# Fitting a minibinder to an acyl carrier protein

The binder covers a largely helical surface of an acyl carrier protein from Actinoplanes, where hydrophobic side chains lie beside aspartates and glutamates. It is an 87-residue minibinder that meets this surface mainly through its helices 2 and 5.

Target sequence: MTVPDTSQLLDDIRVALAEVMGDEVLLAVEITEDTRFDDDLALESIEFVALGEYLREKYGDRVDFARFIAGMELDEIMSLTVGRLVQYIAGTLATV

Starting binder: SIDRLLEILRSSSLDGALIFAFPFVRFIKRGPDSFEDLLEEFEEGGIPISKETLREIRSFFVEAIESGDPKEVFKALKEAIKELADQ

Predicted starting complex, target first:
């Protein structure tokens, strides 16, 4: 897998969210880097886990939501955005 | 106590421990009513966590807010998640 740029990663996450939450999410919410998983998407706990599994299957085991969460402080996860996830994936895949 | 919460989380699968990261955040932001939504999610998703276990976790979340140190509970949650991920 080559490392996607940020706009490709955002498109991939839009697809992943549609797979996990249902296609109607793409019509109901404009998903950008500023979109908040809790406040804007109302992402369910089960959907958050499923999103992690989907992205791990897509990008490989180095993309790991357990490590993603372990690297955040409480304040960071309280305002978690799609952009924060994009940066995690980009940084993870860029590491040699 | 936080030790009982860690024991529950460590006995869970990694997915089970991860499920509570968002509910804890919502509990802090919105209060304990957000935990009722979690019960509905688990019933609809077929997640095999007992009502007794969920009630126990809810009371630990309440204790965290009342003790005034939710950062310590979140730190413990992250430690449990990381331990399970490293297995």
């Amino acid at each position: 897998m080559t490392v996607p740029d940020t706009s490709q990663l955002l498109d991939d996450i839009r697809v992943a969210l549609a797979e996990v939450m249902g296609d109607e999410v793409l019509l109901a919410v404009e998903i950008t880097e500023d979109t908040r998983f809790d406040d804007d998407l109302a992402l369910e706990s089960i959907e958050f886990v499923a999103l992690g599994e989907y992205l791990r299957e897509k990008y490989g085991d180095r993309v790991d939501f357990a490590r993603f969460i372990a690297g955040m402080e409480l304040d960071e996860i309280m305002s978690l955005t799609v952009g924060r996830l994009v940066q995690y994936i980009a940084g993870t895949l860029a590491t040699v | 106590s936080i030790d009982r919460l860690l024991e529950i989380l460590r006995s869970s699968s990694l997915d089970g421990a991860l499920i509570f990261a968002f509910p804890f955040v919502r509990f802090i932001k919105r209060g304990p009513d957000s935990f009722e939504d979690l019960l509905e999610e688990f019933e609809e998703g077929g997640i095999p966590i007992s009502k007794e276990t969920l009630r126990e976790i809810r009371s630990f979340f309440v204790e965290a807010i009342e003790s005034g140190d939710p950062k310590e509970v979140f730190k413990a949650l992250k430690e449990a998640i990381k331990e399970l991920a490293d297995q």

Every structure here is computed, and every change in binding reflects a model's assessment of the interface, not a measurement. Each variant adds mutations to the current lead, the best design so far, and is compared with it.

## Helix 2 and its flanks

Q: Binder Glu41 lies against target Glu44, Ser45 and Ile46, hydrogen bonding to the serine's backbone. Binder Phe74 rests on target Glu73, Leu74 and Ile77. What does E41I+F74L do?

A: It underperforms in silico, and the model cannot place the binder reliably. Removing a like charge may not repay losing a hydrogen bond and a ring.

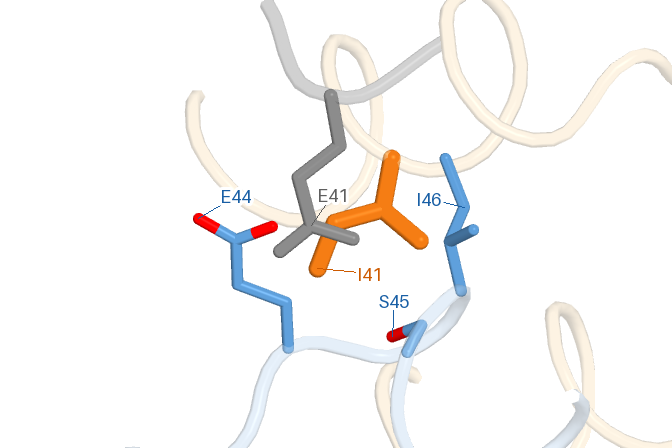
E41I, laid onto the earlier design's pose, with the old side chain gray, the new one orange, and target Glu44, Ser45 and Ile46 blue. Dashes in these pictures mark polar contacts in a single prediction; only those that persist from model to model count as bonds in the text.

Q: Binder Lys29 forms salt bridges with target Asp38 and Asp39 and hydrogen bonds to the backbone of target Met78. What happens with K29A+F74Y, which also adds a hydroxyl to the ring facing target Ile77?

A: The pair is predicted to destabilize the complex, and no dependable arrangement emerges. Alanine cannot supply lysine's polar contacts, though the hydroxyl may also contribute.

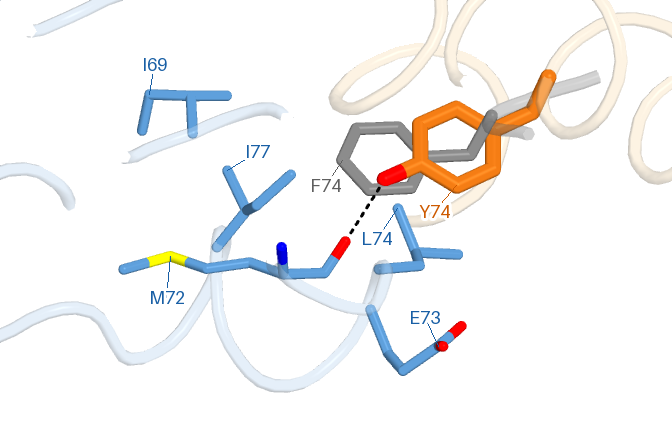
F74Y beside target Glu73, Leu74 and Ile77.

Q: Binder Arg26 pairs with target Asp38 and hydrogen bonds to the backbone of target Leu43, while binder Lys71 grazes target Leu74. How does R26V+K71R fare?

A: This variant is a poorer predicted binder, with an uncertain placement. Valine lacks arginine's charge and reach, a plausible cause that the pairing cannot isolate.

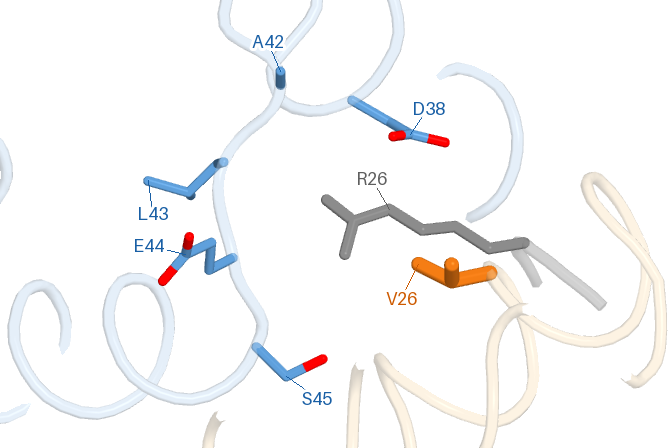
R26V near target Asp38 and Leu43.

Q: Methionine is long and flexible but uncharged. What if R26M+K29M puts it in place of these basic residues facing target Asp38?

A: The exchange is predicted to diminish binding. No trustworthy complex results, suggesting that length cannot substitute for charge beside an acidic patch.

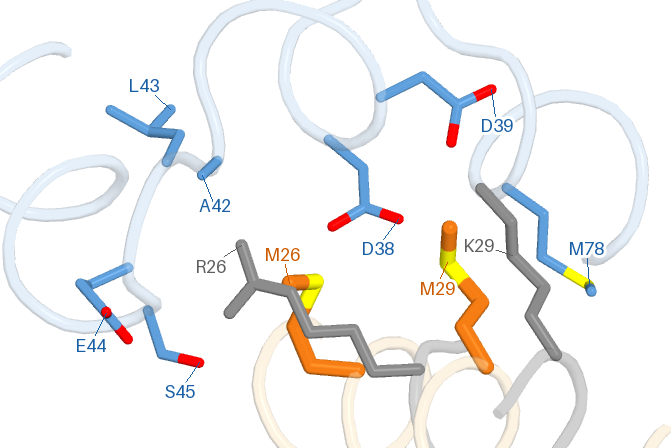
R26M+K29M with target Asp38, Asp39, Leu43 and Met78.

Q: Binder Ile19 sits against target Ser45 and Val49, and binder Arg30 forms a salt bridge with target Asp38. What follows from I19H+R30G?

A: The mutations are predicted to be harmful, leaving the binding geometry unresolved. Histidine may be too polar here, while glycine removes a charge and could loosen the helix.

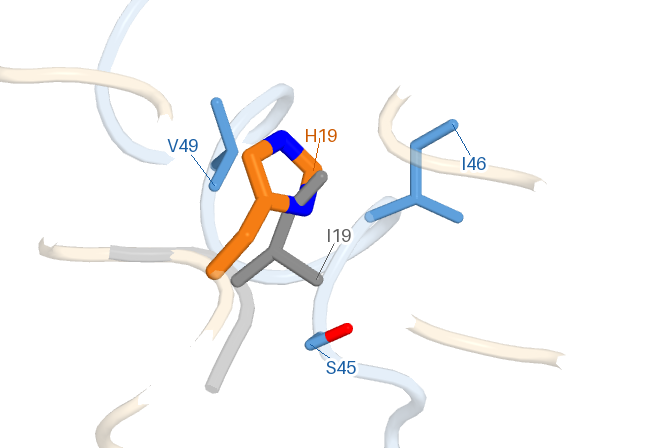
I19H facing target Ser45, Ile46 and Val49.

Q: Binder Leu14 touches target Ala66, and binder Phe22 nestles among target Phe37, Leu43, Phe48, Ile77 and Leu80. What should we expect from L14F+F22N?

A: In silico it underperforms, without a convincing docked structure. A small polar amide probably suits that oily patch badly, although extra bulk at binder position 14 could also matter.

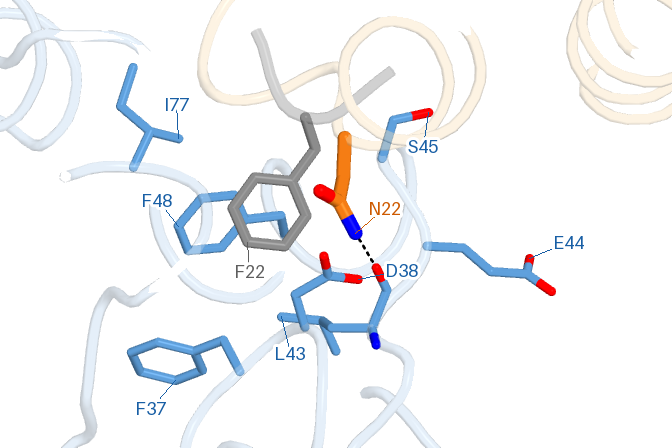
F22N among target Phe37, Leu43, Phe48 and Ile77.

Q: Binder Val25 meets target Ile77 and Met78, and binder Ile81 meets target Ala66. How does the complex respond to V25Y+I81D?

A: The pair is predicted to destabilize it, and the new contacts cannot be read reliably. Tyrosine may crowd its neighbours, and aspartate brings charge to a nonpolar contact.

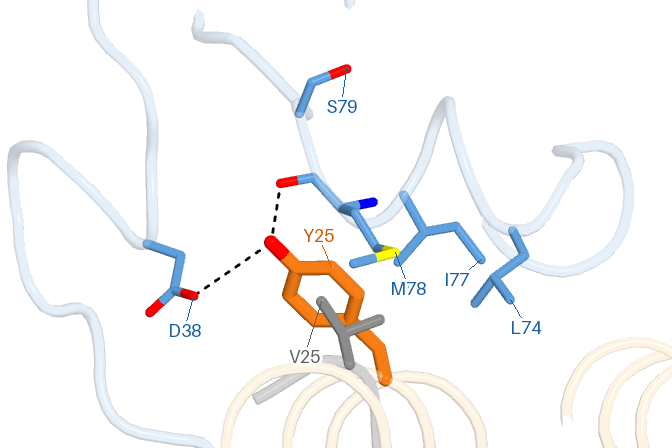
V25Y beside target Leu74, Ile77 and Met78.

Q: Binder Asp15 touches target Val49, near the like charge of target Glu53. What about D15I+F74V, which also shrinks the side chain on target Leu74 and Ile77?

A: We get a poorer predicted binder with no settled position. Any relief from repulsion may be outweighed by valine's short reach. The starting design is still the current lead.

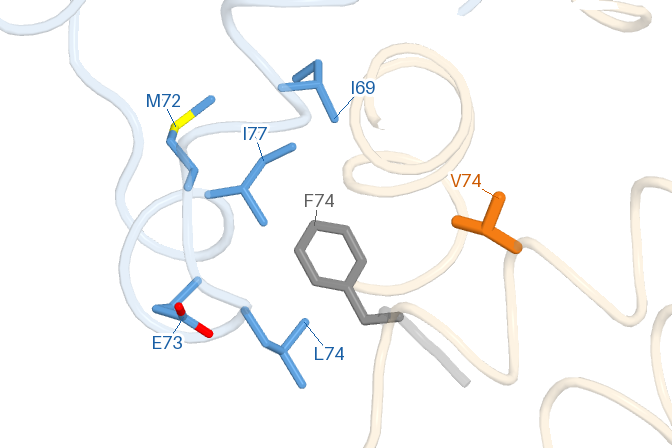
F74V, laid onto the earlier design's pose, with target Glu73, Leu74 and Ile77.

## The rim of the interface

Q: Binder Gly45 and Lys71 only brush target Ile46 and Leu74, respectively. What comes of G45N+K71Q?

A: It outperforms the starting design in silico and becomes the current lead. Binder Asn45 settles against target Ile46, while binder Gln71 contacts target Leu74 and hydrogen bonds to target Glu73. Together these may outweigh the loss of a salt bridge between binder Asp86 and target Arg67.

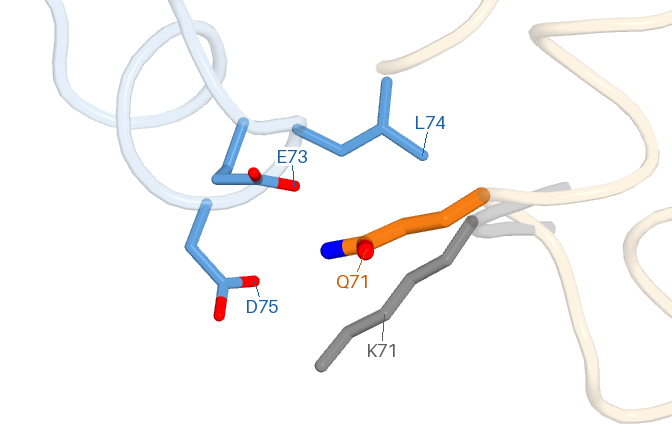
K71Q beside target Glu73, Leu74 and Asp75.

Q: Binder Phe74 now covers target Leu74 and Ile77, whereas binder Ala85 has no regular partner. Where does F74L+A85L take us?

A: It is predicted to diminish binding, and the model offers no credible placement. Leucine may fill the ring's space poorly, but the other mutation could share responsibility.

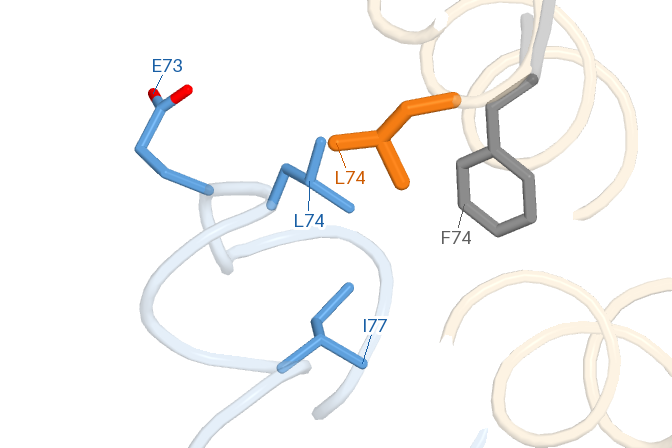
F74L facing target Glu73, Leu74 and Ile77.

Q: Binder Ile47, in a loop, leans on target Ile46, and binder Lys75 makes no consistent contact. What does I47V+K75E change?

A: The pair is predicted to be harmless but brings no gain, so it is not kept. Binder Val47 only skims target Ile46, and binder Glu75 remains unengaged, suggesting that close packing by this loop residue is dispensable.

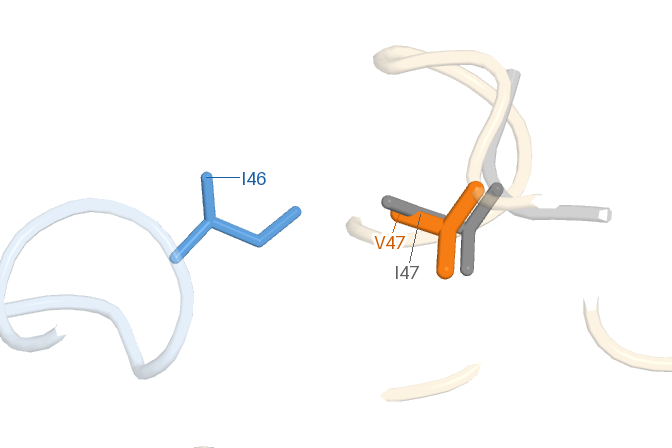
I47V next to target Ile46.

Q: Neither Ser11 in binder helix 1 nor Ala17 in binder helix 2 steadily touches the target. How does S11G+A17K compare?

A: It underperforms in silico. Binder Lys17 reaches target Ala66, but binder Leu18 loses target Ile69. These contacts explain little, though glycine might weaken its helix.

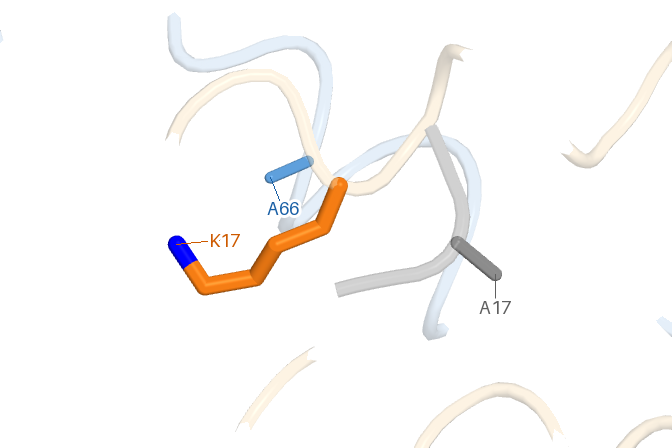
A17K next to target Ala66.

Q: Binder Pro23, within helix 2, rests on target Ser45, while binder Asp37 lies in a loop without a steady partner. What is the effect of P23D+D37G?

A: The pair is predicted to boost binding and joins the current lead. Binder Asp23 hardly meets target Ser45, binder Phe22 gains contact with target Glu44 and Ser45, and binder Leu18 loses packing. Replacing proline may let the helix relax, but the mixed contacts give no clear explanation.

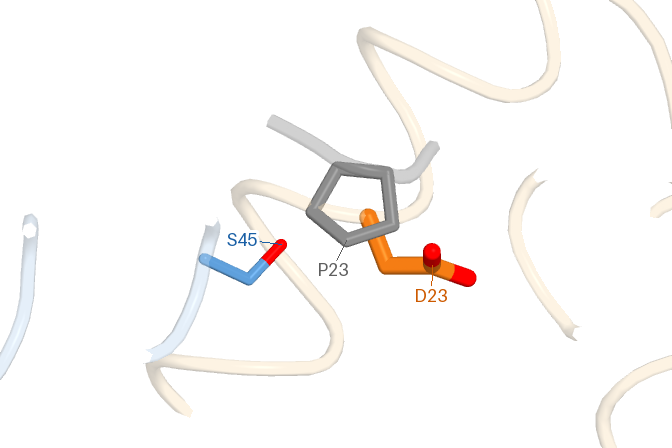
P23D next to target Ser45.

## The hydrophobic patch and its acidic border

Q: Binder Phe22 now lies against target Leu43, Glu44, Ser45 and Phe48, and binder Pro70 against target Leu74. What do the larger side chains of F22W+P70F do?

A: Predicted binding is about unchanged, and the current lead stays. Binder Trp22 reaches target Phe37, Asp38 and Ile77 and hydrogen bonds to the backbone of target Leu43. Target Leu74 touches the new binder Phe70 but loses binder Phe24 and Gln71, so gains and losses may cancel.

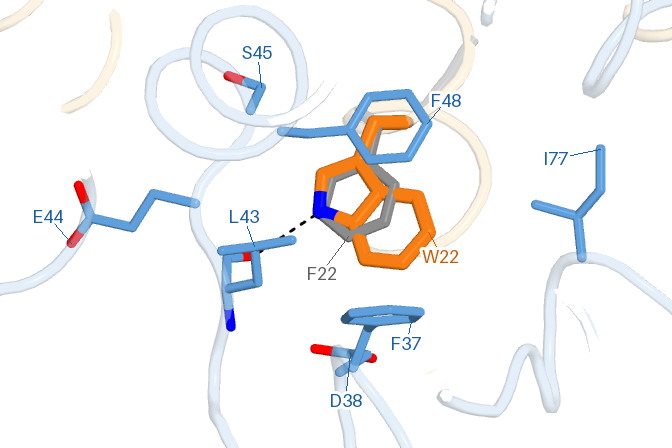
F22W among target Phe37, Leu43, Phe48 and Ile77.

Q: Binder Leu18 lightly touches target Val49, Phe65, Ala66 and Ile69, while binder Lys29 still bonds with target Asp38, Asp39 and Met78. How does L18I+K29Y fare?

A: It is predicted to be harmful. Binder Ile18 contacts target Val49 and Ala66, and binder Tyr29 lies on target Leu74 and Met78. That packing probably cannot replace lysine's salt bridges and backbone hydrogen bond, even though binder Arg30 picks up target Asp39.

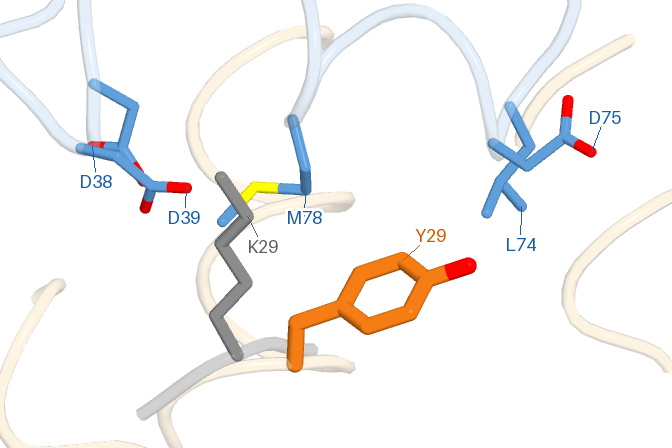
K29Y with target Asp38, Asp39, Leu74 and Met78.

Q: In the current lead, binder Arg26 only grazes target Asp38 and Ser45, and binder Phe74 spans target Glu73, Leu74 and Ile77. What about R26K+F74L?

A: The result is a poorer predicted binder. Binder Lys26 forms a salt bridge with target Asp38 and a hydrogen bond to the backbone of target Leu43, while the new leucine keeps target Leu74 and Ile77 but loses Glu73. The contacts do not readily explain the decline.

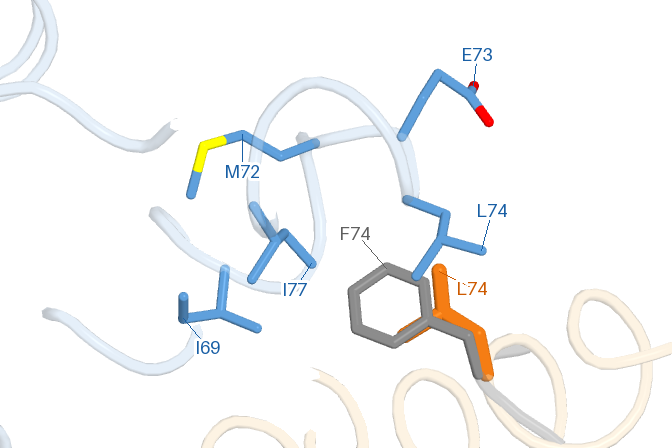
F74L near target Glu73, Leu74 and Ile77.

## The face of helix 5

Q: Binder Lys75 has no regular partner, and binder Lys82 touches target Ala70. What happens with K75E+K82I?

A: The pair is predicted to stabilize the complex, and both mutations are carried forward. Binder Ile82 stays on target Ala70, binder Glu75 sits near the like charge of target Glu73, and binder Gln71 regains its hydrogen bond to that target residue. Since K75E brought no gain alongside I47V, a better nonpolar match at position 82 is plausible, though not isolated.

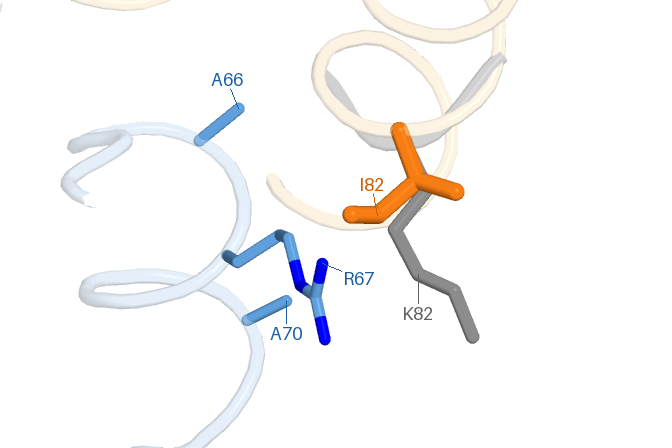
K82I beside target Ala66, Arg67 and Ala70.

Q: Binder Glu41 remains near the negative charge of target Glu44, and binder Phe74 remains on target Glu73, Leu74 and Ile77. What follows from E41T+F74M?

A: These mutations are predicted to be helpful, making this the current lead. Binder Thr41 meets target Ile46, and binder Met74 lies across target Leu74 and Ile77. Threonine may ease repulsion while staying small and polar, and flexible methionine may fit where branched side chains do not. Their contributions cannot be separated.

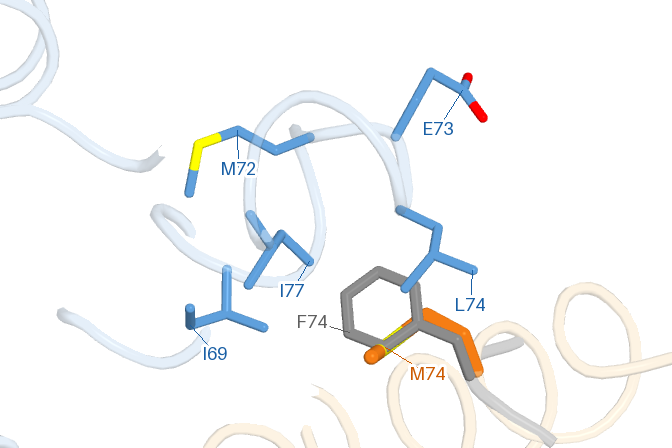
F74M facing target Glu73, Leu74 and Ile77.

Q: Binder Ile28 contacts target Leu74 and Met78, and binder Ile82 now touches target Ala66, Arg67 and Ala70. What does I28V+I82R do?

A: It is predicted to diminish binding sharply. Binder Val28 keeps only target Met78, and binder Arg82 keeps only target Ala70, adding a hydrogen bond to its backbone. Lost packing at both sites probably matters, and nearby target Arg67 may disfavor another positive charge.

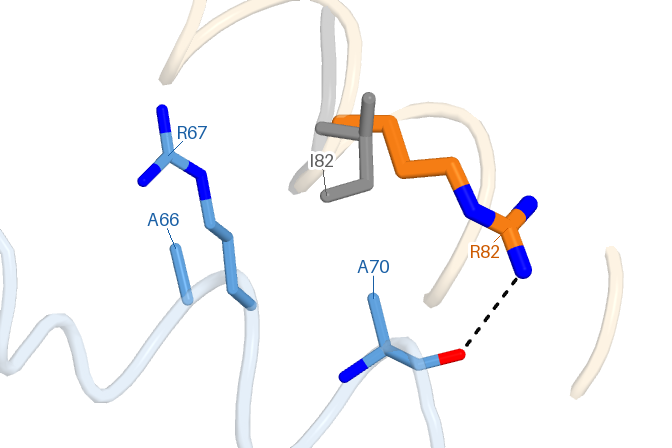
I82R beside target Ala66, Arg67 and Ala70.

## The interface as a whole

The best design carries P23D+D37G+E41T+G45N+K71Q+F74M+K75E+K82I. It is a far better predicted binder than the starting design, and its interface is modelled with confidence.

Final binder: SIDRLLEILRSSSLDGALIFAFDFVRFIKRGPDSFEGLLETFEENGIPISKETLREIRSFFVEAIESGDPQEVMEALKEAIIELADQ

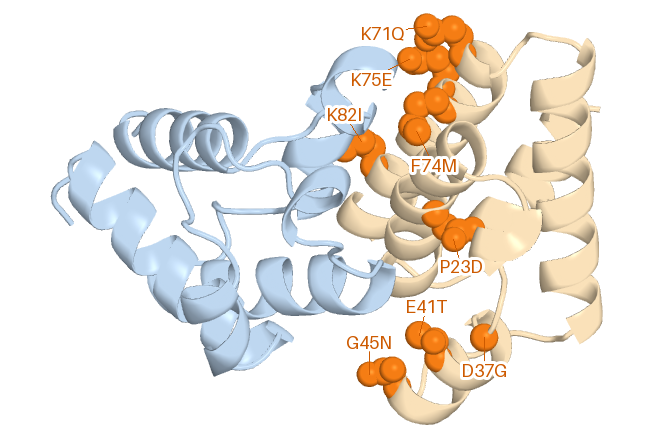
The final complex, with the target pale blue, the binder pale orange, and side chains that differ from the start as orange spheres.

What does this target want? Because the mutations came in pairs, preferences at single positions are inferences. Along binder helix 2, the predictions favor positive charge at positions 26, 29 and 30, facing target Asp38 and Asp39. They also favor an aromatic ring at binder position 22, against target Leu43 and Phe48, where tryptophan appears tolerated as well as phenylalanine. Around it, aliphatic binder residues Ile19, Val25 and Ile28 cover target Val49, Leu74, Ile77 and Met78.

On binder helix 5, the favored design places methionine at 74 against target Leu74 and Ile77, and isoleucines at 81 and 82 over target Ala66 and Ala70. At the binder's rim, the predictions favor neutral polar side chains: threonine at 41, asparagine at 45 and glutamine at 71.

The predictions disfavor variants that strip the binder's basic cluster, put polar or charged groups at its positions 19, 22, 81 or 82, or carry leucine, valine or tyrosine at its position 74. Extra contacts alone do not ensure better predicted binding: the favored binder keeps its salt bridges and its hydrophobic packing together.